User: The target is the flagellar hook-basal body complex protein FliE from Sulfurihydrogenibium.

Target sequence: MKVEGLNTLPLKIDQETQINSQEKQSFADILKNFIQDVNNDLLTAKQVGQDLAVGKVENIQEAMYLIEKADISFKLLTEIRNKALEAYQEIMRMQV

Starting nanobody, numbered sequentially along the chain: EVQLVESGGGLVQAGGSLRLSCVASGITVSVSLMAWYRQPPGNERDWVATILMRHTGYADSVKGRFTVSRDNAKNTLYLQMNSLEPEDTATYYCWDFLRDIWGQGTLVTVSS

This is the structural model for those sequences.
């Protein structure tokens, strides 16, 4: 069994390819579902923010929590995107 | 300084249970993309489970037996391992995606 993330030799990769595929598919599914959560969190924060502005909020603490949740979720997504971009840029630099 | 410290490994009989801990410093576990890997003796490191917020994924070989979770107050990632088999014998590592940092590992030995 091999450590995931290493792409390599053409000679015997059946099991390595399958394990890599499980990890990559699970990662892709987790990211897809997380992006959907971020989108929902942002829409909720937008609505709650509008309600705060016009005094329609019954529970201020919950409203502030929902806004903070969206901010945290979006910042995390941004960090993941930036890390992936850094890795891509490093690969392109090495290929020169 | 970011550190990950695994603990909770040991010797356990087949069919038993064990909970591994990964205590983090310098990062916040609740908002991190983290994973568990394992390295069986004489073999390469294999993916076990991934967690990102409320979302989790598992390798087929452990699905239904292992559960990844967090305790935000303790800034700790857990791996609950049930119905352990001798094939689960390995050194278990936690990993943080954003910092690409590994812990030192904790050895789990499952006897027949």
């Amino acid at each position: 069994m091999k450590v995931e993330g290493l792409n390599t030799l053409p000679l015997k990769i059946d099991q390595e390819t399958q394990i890599n595929s499980q990890e990559k598919q699970s990662f892709a599914d987790i990211l897809k579902n997380f992006i959907q959560d971020v989108n929902n969190d942002l829409l909720t924060a937008k609505q709650v923010g509008q309600d705060l502005a016009v005094g329609k909020v019954e529970n201020i603490q919950e409203a502030m929590y929902l806004i903070e949740k969206a901010d945290i979720s979006f910042k995390l997504l941004t960090e993941i995107r930036n890390k992936a971009l850094e890795a891509y840029q490093e690969i392109m630099r090495m290929q020169v | 300084e970011v550190q990950l410290v695994e603990s909770g490994g040991g010797l356990v009989q087949a069919g038993g249970s064990l909970r591994l801990s990964c205590v983090a410093s310098g990062i916040t576990v609740s908002v991190s993309l983290m994973a568990w890997y394992r390295q069986p003796p004489g073999n390469e490191r294999d993916w076990v489970a991934t967690i990102l917020m409320r979302h989790t994924g598992y390798a087929d070989s452990v699905k239904g037996r292992f559960t990844v979770s967090r305790d935000n107050a303790k800034n700790t990632l857990y791996l609950q391992m049930n119905s352990l088999e001798p094939e689960d014998t390995a050194t278990y590592y936690c990993w943080d995606f954003l910092r690409d940092i590994w812990g030192q590992g904790t050895l789990v030995t499952v006897s027949s």

Model: The structures and binding outcomes discussed here are all computed, with none measured by experiment.

User: The first trial makes T56F and F97D in the starting design. Is predicted binding enhanced?

Model: No, it is greatly diminished. The nanobody's Phe97, in CDR3, lies against the target's Ile80 and Lys83, while Thr56 in CDR2 only grazes the target's Ile30. The variant has no reliable bound structure. Trading a ring for a short, charged side chain beside an isoleucine is plausibly costly, but the two mutations can't be separated.

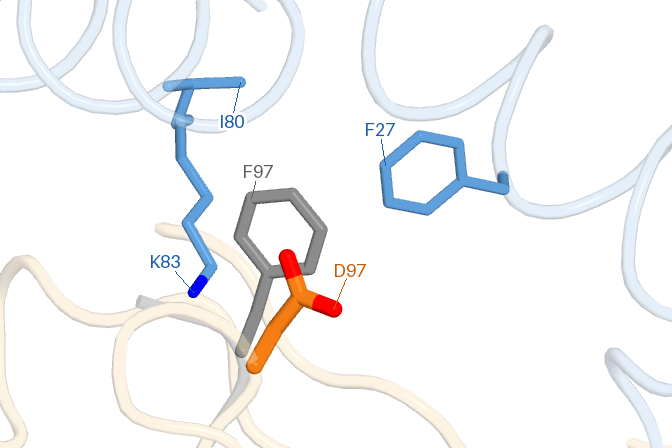
F97D on the earlier design's pose, near the target's Phe27, Ile80 and Lys83, with the old side chain gray, the new one orange and target residues blue. Here and below, any dashes link polar atoms that lie close in one sampled model; only those that persist from model to model count as bonds in the text.

User: Are T50F and H55L together a predicted upgrade?

Model: No, a large downgrade. Both CDR2 residues originally touch the target's Ile30, and the binder's His55 also meets Asn33 and Phe34 and hydrogen-bonds to Asp37. The variant can't be placed with confidence. Leucine cannot make that bond, and phenylalanine may be too large for position 50, so either could be responsible.

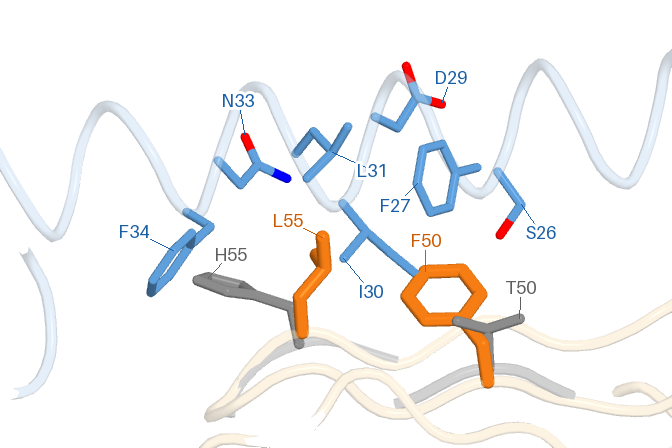
H55L and T50F on the earlier design's pose, with target residues including Ile30, Asn33 and Phe34.

User: Is a variant with H55F and F97M expected to bind worse than the reference, our best design so far?

Model: Yes, far worse, so the starting design remains the reference. Again no dependable complex emerges. The binder gives up both the histidine that bonds to the target's Asp37 and the ring resting on the target's Ile80 and Lys83. Both replacements are hydrophobic, which suggests that greasiness alone is not enough.

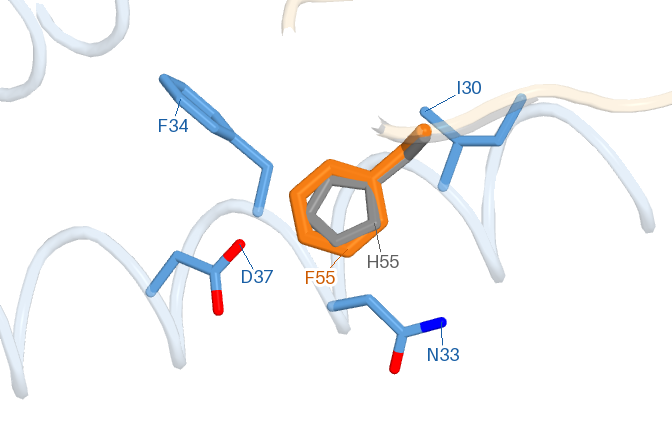
H55F on the earlier design's pose, beside the target's Ile30, Asn33, Phe34 and Asp37.

User: Is the variant with M53R and T56I predicted to bind more strongly?

Model: Yes, it appears to, and it becomes the reference. In CDR2, Met53 touches the target's Phe34 and Leu76. Arg53 keeps Phe34 and adds a hydrogen bond to the target's Ser73, as suits a long side chain with a polar tip, though neither it nor the binder's Leu52 now packs against Leu76. Ile56, like the threonine, just brushes the target's Ile30. The new bond might help, but neither mutation is isolated here.

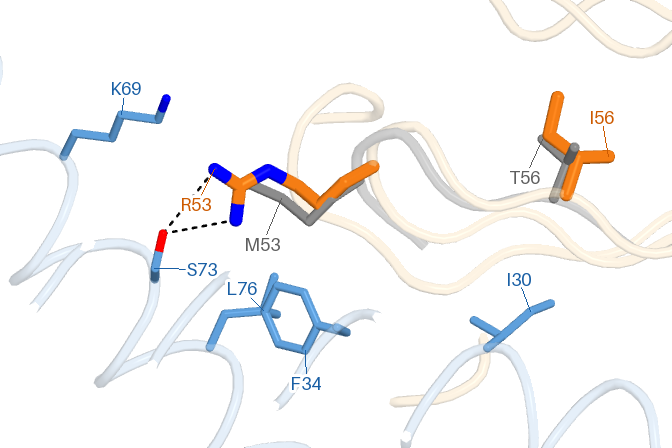
M53R and T56I, with the target's Ile30, Phe34, Ser73 and Leu76.

User: Does L98W improve the predicted affinity?

Model: No, it drops sharply. The binder's Leu98, in CDR3, fits against the target's Glu79, Ile80 and Lys83, whereas tryptophan leaves no credible binding arrangement. This is a single mutation, and the likely explanation is that the double ring is too bulky for that stretch of helix.

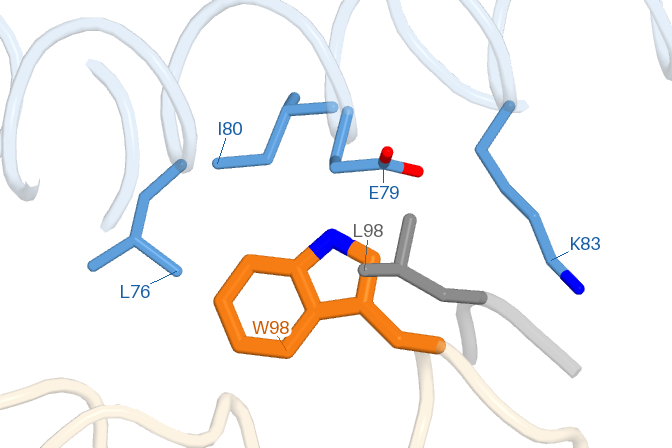
L98W beside the target's Leu76, Glu79, Ile80 and Lys83.

User: Is predicted binding enhanced by R53F with F97V?

Model: No, it is much diminished, and the binder's placement becomes uncertain. Phenylalanine at 53 cannot reproduce arginine's bond to the target's Ser73. Valine at 97 is probably too short to span the target's Phe27, Ile80 and Lys83, as the reference's ring does. The loss could come from either or both.

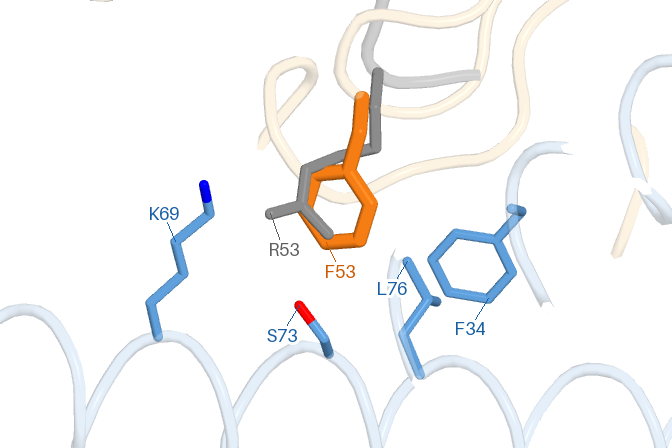
R53F near the target's Phe34, Lys69, Ser73 and Leu76.

User: Is H55F on its own an upgrade in the predictions?

Model: No, a severe downgrade. Phe55 still touches the target's Ile30 and Asn33, but loses Phe34 and the hydrogen bond to Asp37. The whole binder shifts, so its framework Tyr37 no longer packs against the target's Glu23, and its Phe97 leaves the target's Phe27. A ring of similar size with no polar atoms seems a poor substitute for histidine here.

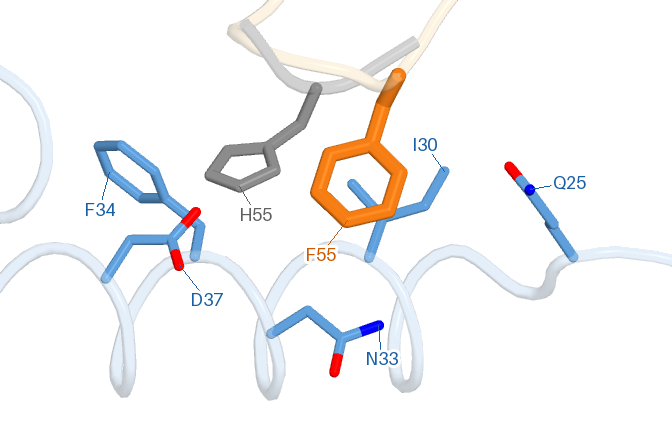
H55F with the target's Ile30, Asn33, Phe34 and Asp37.

User: Is the V31R variant expected to bind worse than the reference?

Model: No, better, and V31R is carried forward. In the reference, Val31 in CDR1 only skims the target's Ile72 and Leu76. Arg31 settles against Ile72, although the binder's Leu98 loses contact with the target's Lys83. No salt bridge appears, so the benefit may come from arginine's long carbon chain reaching the isoleucine while its charge stays in water.

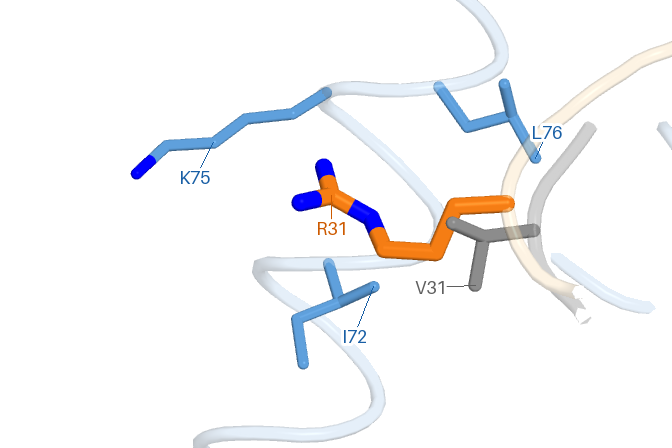
V31R near the target's Ile72, Lys75 and Leu76.

User: Are A59L and F97Y together predicted to strengthen binding?

Model: Yes, binding appears stronger, and this is the new reference. Ala59 in CDR2 hardly reaches the target's Gln22, whereas Leu59 makes hydrophobic contact with the target's Ile19. Tyr97 keeps the ring against the target's Phe27, Ile80 and Lys83, and swaps packing on Ala84 for a hydrogen bond to its backbone. The binder's Leu52 also regains the target's Leu76, while its Asp60 loses a hydrogen bond to Gln22. Either mutation could account for the gain.

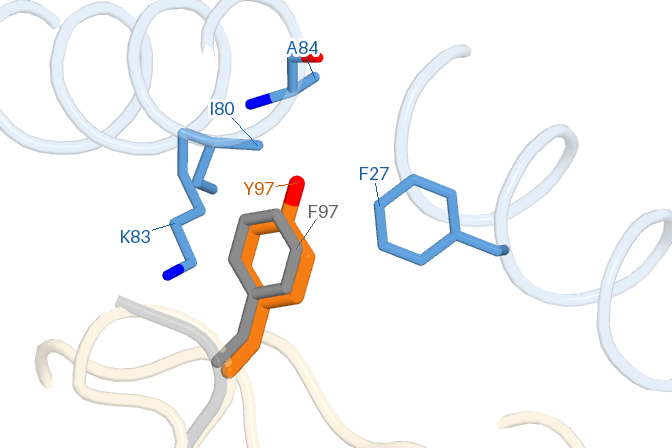
F97Y with the target's Phe27, Ile80, Lys83 and Ala84.

User: Does going back to methionine with R53M improve the computed affinity?

Model: No, it is about steady, so Arg53 stays. Methionine keeps the target's Phe34 and exchanges the Ser73 bond for contact with Leu76. The binder's Glu44 also comes near the target's similarly charged Glu16. Both long, flexible side chains seem to suit position 53, which cautions against crediting the earlier gain to arginine alone.

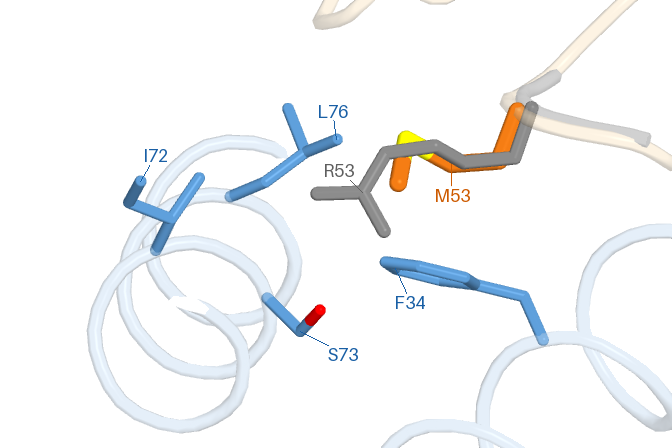
R53M beside the target's Phe34, Ile72, Ser73 and Leu76.

User: Is modelled binding enhanced by H55N?

Model: No, it is essentially unaltered, and His55 is kept. Asparagine no longer packs against the target's Asn33 and Phe34, but retains Ile30 and the hydrogen bond to Asp37. Phenylalanine lost that bond and fared badly, so donating a hydrogen bond appears to matter more here than having a ring.

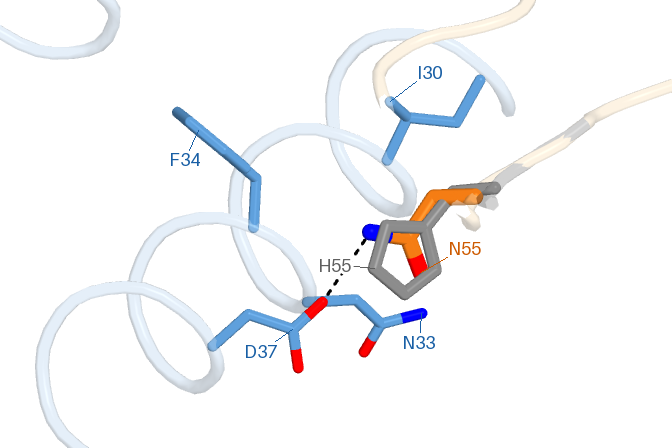
H55N with the target's Ile30, Asn33, Phe34 and Asp37.

User: Is L98V a predicted upgrade?

Model: No, more of a sidegrade, and the reference keeps Leu98. Valine touches the same target residues, Glu79 and Ile80. Elsewhere, the binder's Leu33 gains contact with Ile80 and its Arg99 forms a salt bridge with Glu79, without a net benefit. The position seems to accept a smaller aliphatic side chain much more readily than tryptophan.

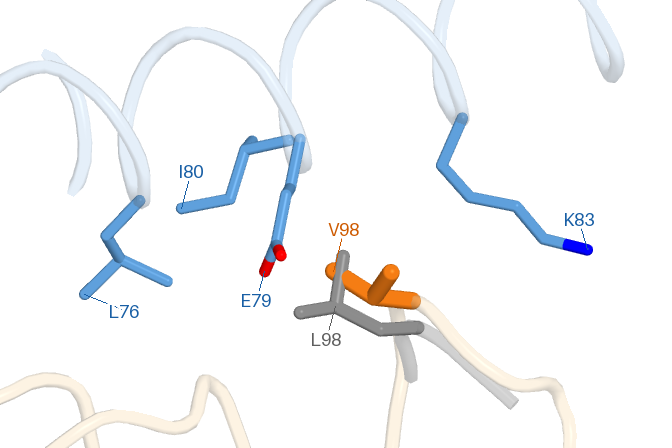
L98V near the target's Leu76, Glu79, Ile80 and Lys83.

User: Is the variant with L33E and R53S predicted to be worse than the reference?

Model: Yes, much worse, with no trustworthy bound structure. Leu33 in CDR1 rests on the target's Phe27, so glutamate would put a charge against a nonpolar surface. Serine at 53 probably lacks arginine's reach to the target's Phe34 and Ser73. Their separate effects are unknown.

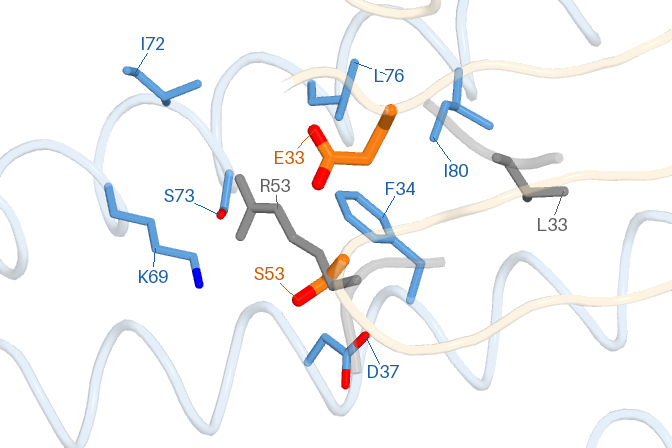
R53S and L33E, with target residues including Phe34, Ser73, Leu76 and Ile80.

User: Is the Y97W variant predicted to bind more strongly?

Model: No, it appears comparable, so Tyr97 remains. Tryptophan covers the target's Phe27, Ile80 and Lys83 but lacks the bond to Ala84's backbone. That bond therefore seems dispensable, or offset by the larger ring. Unlike its neighbor 98, binder position 97 accommodates tryptophan.

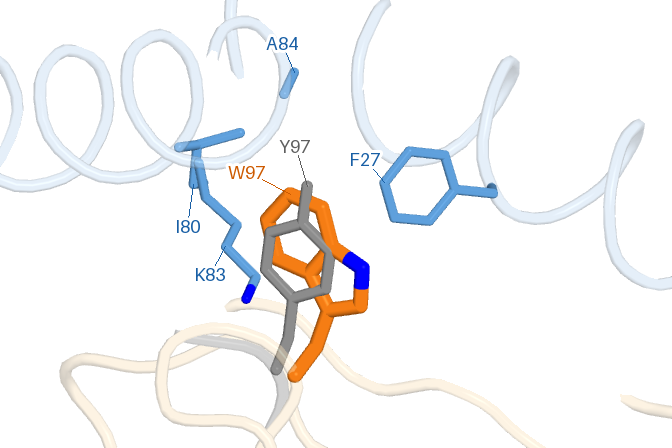
Y97W beside the target's Phe27, Ile80, Lys83 and Ala84.

User: Do H55D and L59A improve the expected affinity?

Model: No, it drops. Asp55 touches the target's Ile30 and Asn33, but sets a negative charge beside Asp37 where histidine made a hydrogen bond. Ala59 gives up the target's Ile19 and only grazes Gln22. The binder's Asp46 also leaves Ile19, and its Leu52 leaves the target's Leu76 and Ile80. A new salt bridge from the binder's Arg53 to the target's Asp41 doesn't make up the difference. Repulsion and lost packing may both contribute.

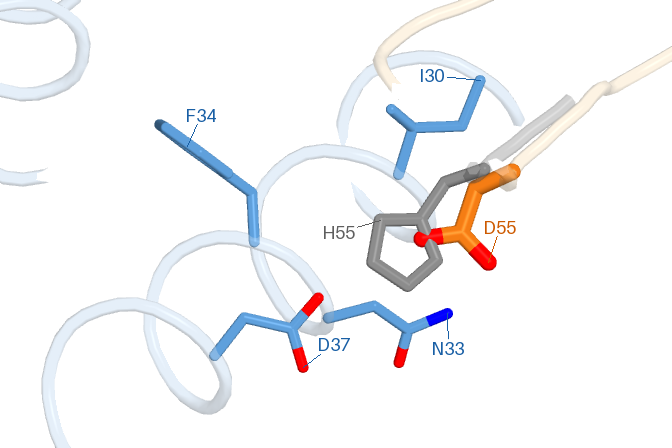
H55D with the target's Ile30, Asn33, Phe34 and Asp37.

User: Is predicted binding enhanced by R31F with L98E?

Model: No, it is strongly diminished. Phe31 touches the target's Ile72, as arginine does. Glu98, however, loses the target's Ile80 and lies against Glu79, pairing two negative charges. The binder's Glu44 also approaches the target's Glu16. New contacts with Ile80, from the binder's Leu33 and Tyr97, don't rescue it. Repulsion at 98 is the more obvious suspect, though R31F may share the cost.

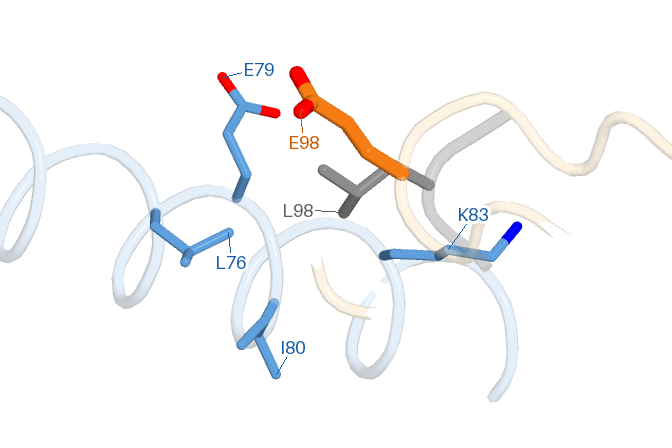
L98E near the target's Leu76, Glu79, Ile80 and Lys83.

User: Are R31G and T50F an upgrade, as predicted?

Model: No, a major downgrade. Gly31 has no side chain to meet the target's Ile72, and Phe50 loses threonine's contact with the target's Ile30 without finding a stable alternative. The binder moves, its Asp46 and Leu59 leaving the target's Ile19 and its Tyr37 no longer packing against Glu23. Both variants containing T50F fare badly, consistent with crowding, but each carries a second mutation.

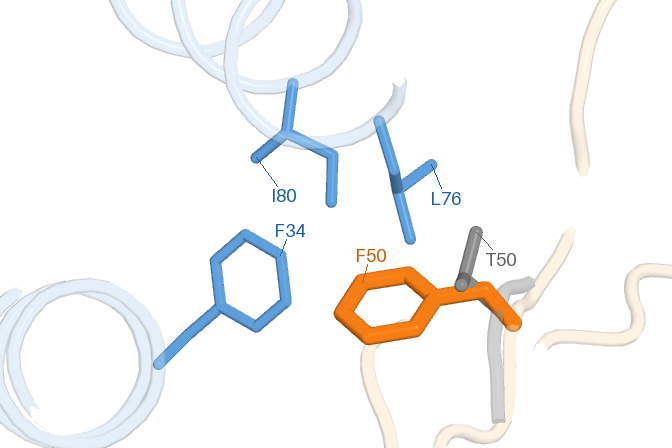
T50F with the old binder overlaid on the new pose, near the target's Phe34, Leu76 and Ile80.

User: Which design is best overall?

Model: The one carrying V31R, M53R, T56I, A59L and F97Y. It is predicted to bind far better than the start, with a confidently modelled interface.

Final sequence: EVQLVESGGGLVQAGGSLRLSCVASGITVSRSLMAWYRQPPGNERDWVATILRRHIGYLDSVKGRFTVSRDNAKNTLYLQMNSLEPEDTATYYCWDYLRDIWGQGTLVTVSS

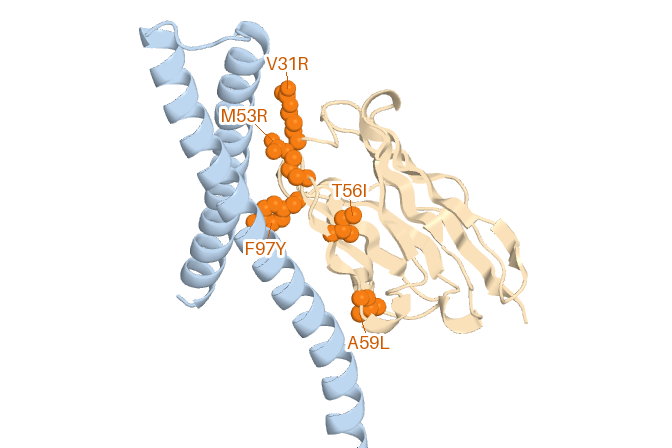
The whole final complex, with the target pale blue, the binder pale orange and side chains that differ from the start as orange spheres.

User: What does this target want from a binder?

Model: The predictions favor nonpolar packing along its helices, supported by a few polar contacts. Binder position 97 suits an aromatic ring over the target's Phe27, Ile80 and Lys83, and 98 suits leucine or valine against Glu79 and Ile80. Position 55 favors a hydrogen-bond donor for the target's Asp37, either histidine or asparagine. Arginine or methionine serves at 53 against the target's Phe34, and arginine beats valine at 31 beside the target's Ile72. Leucine at 59, reaching the target's Ile19, and isoleucine at 56 each belong to a favorable pair.

The best design also keeps Leu33, Thr50 and Leu52 against the target's hydrophobic surface, and Arg54 paired with the target's Asp37. Its Tyr37, Trp47 and Asp60 hold the region around the target's Gln22 and Glu23. None of these is tested alone.

The predictions argue most clearly against tryptophan at binder position 98 and phenylalanine at 55. Paired mutations also warn against bulk at 50, nonaromatic residues at 97, and acidic side chains facing the target's Asp37, Glu79 or hydrophobic patches.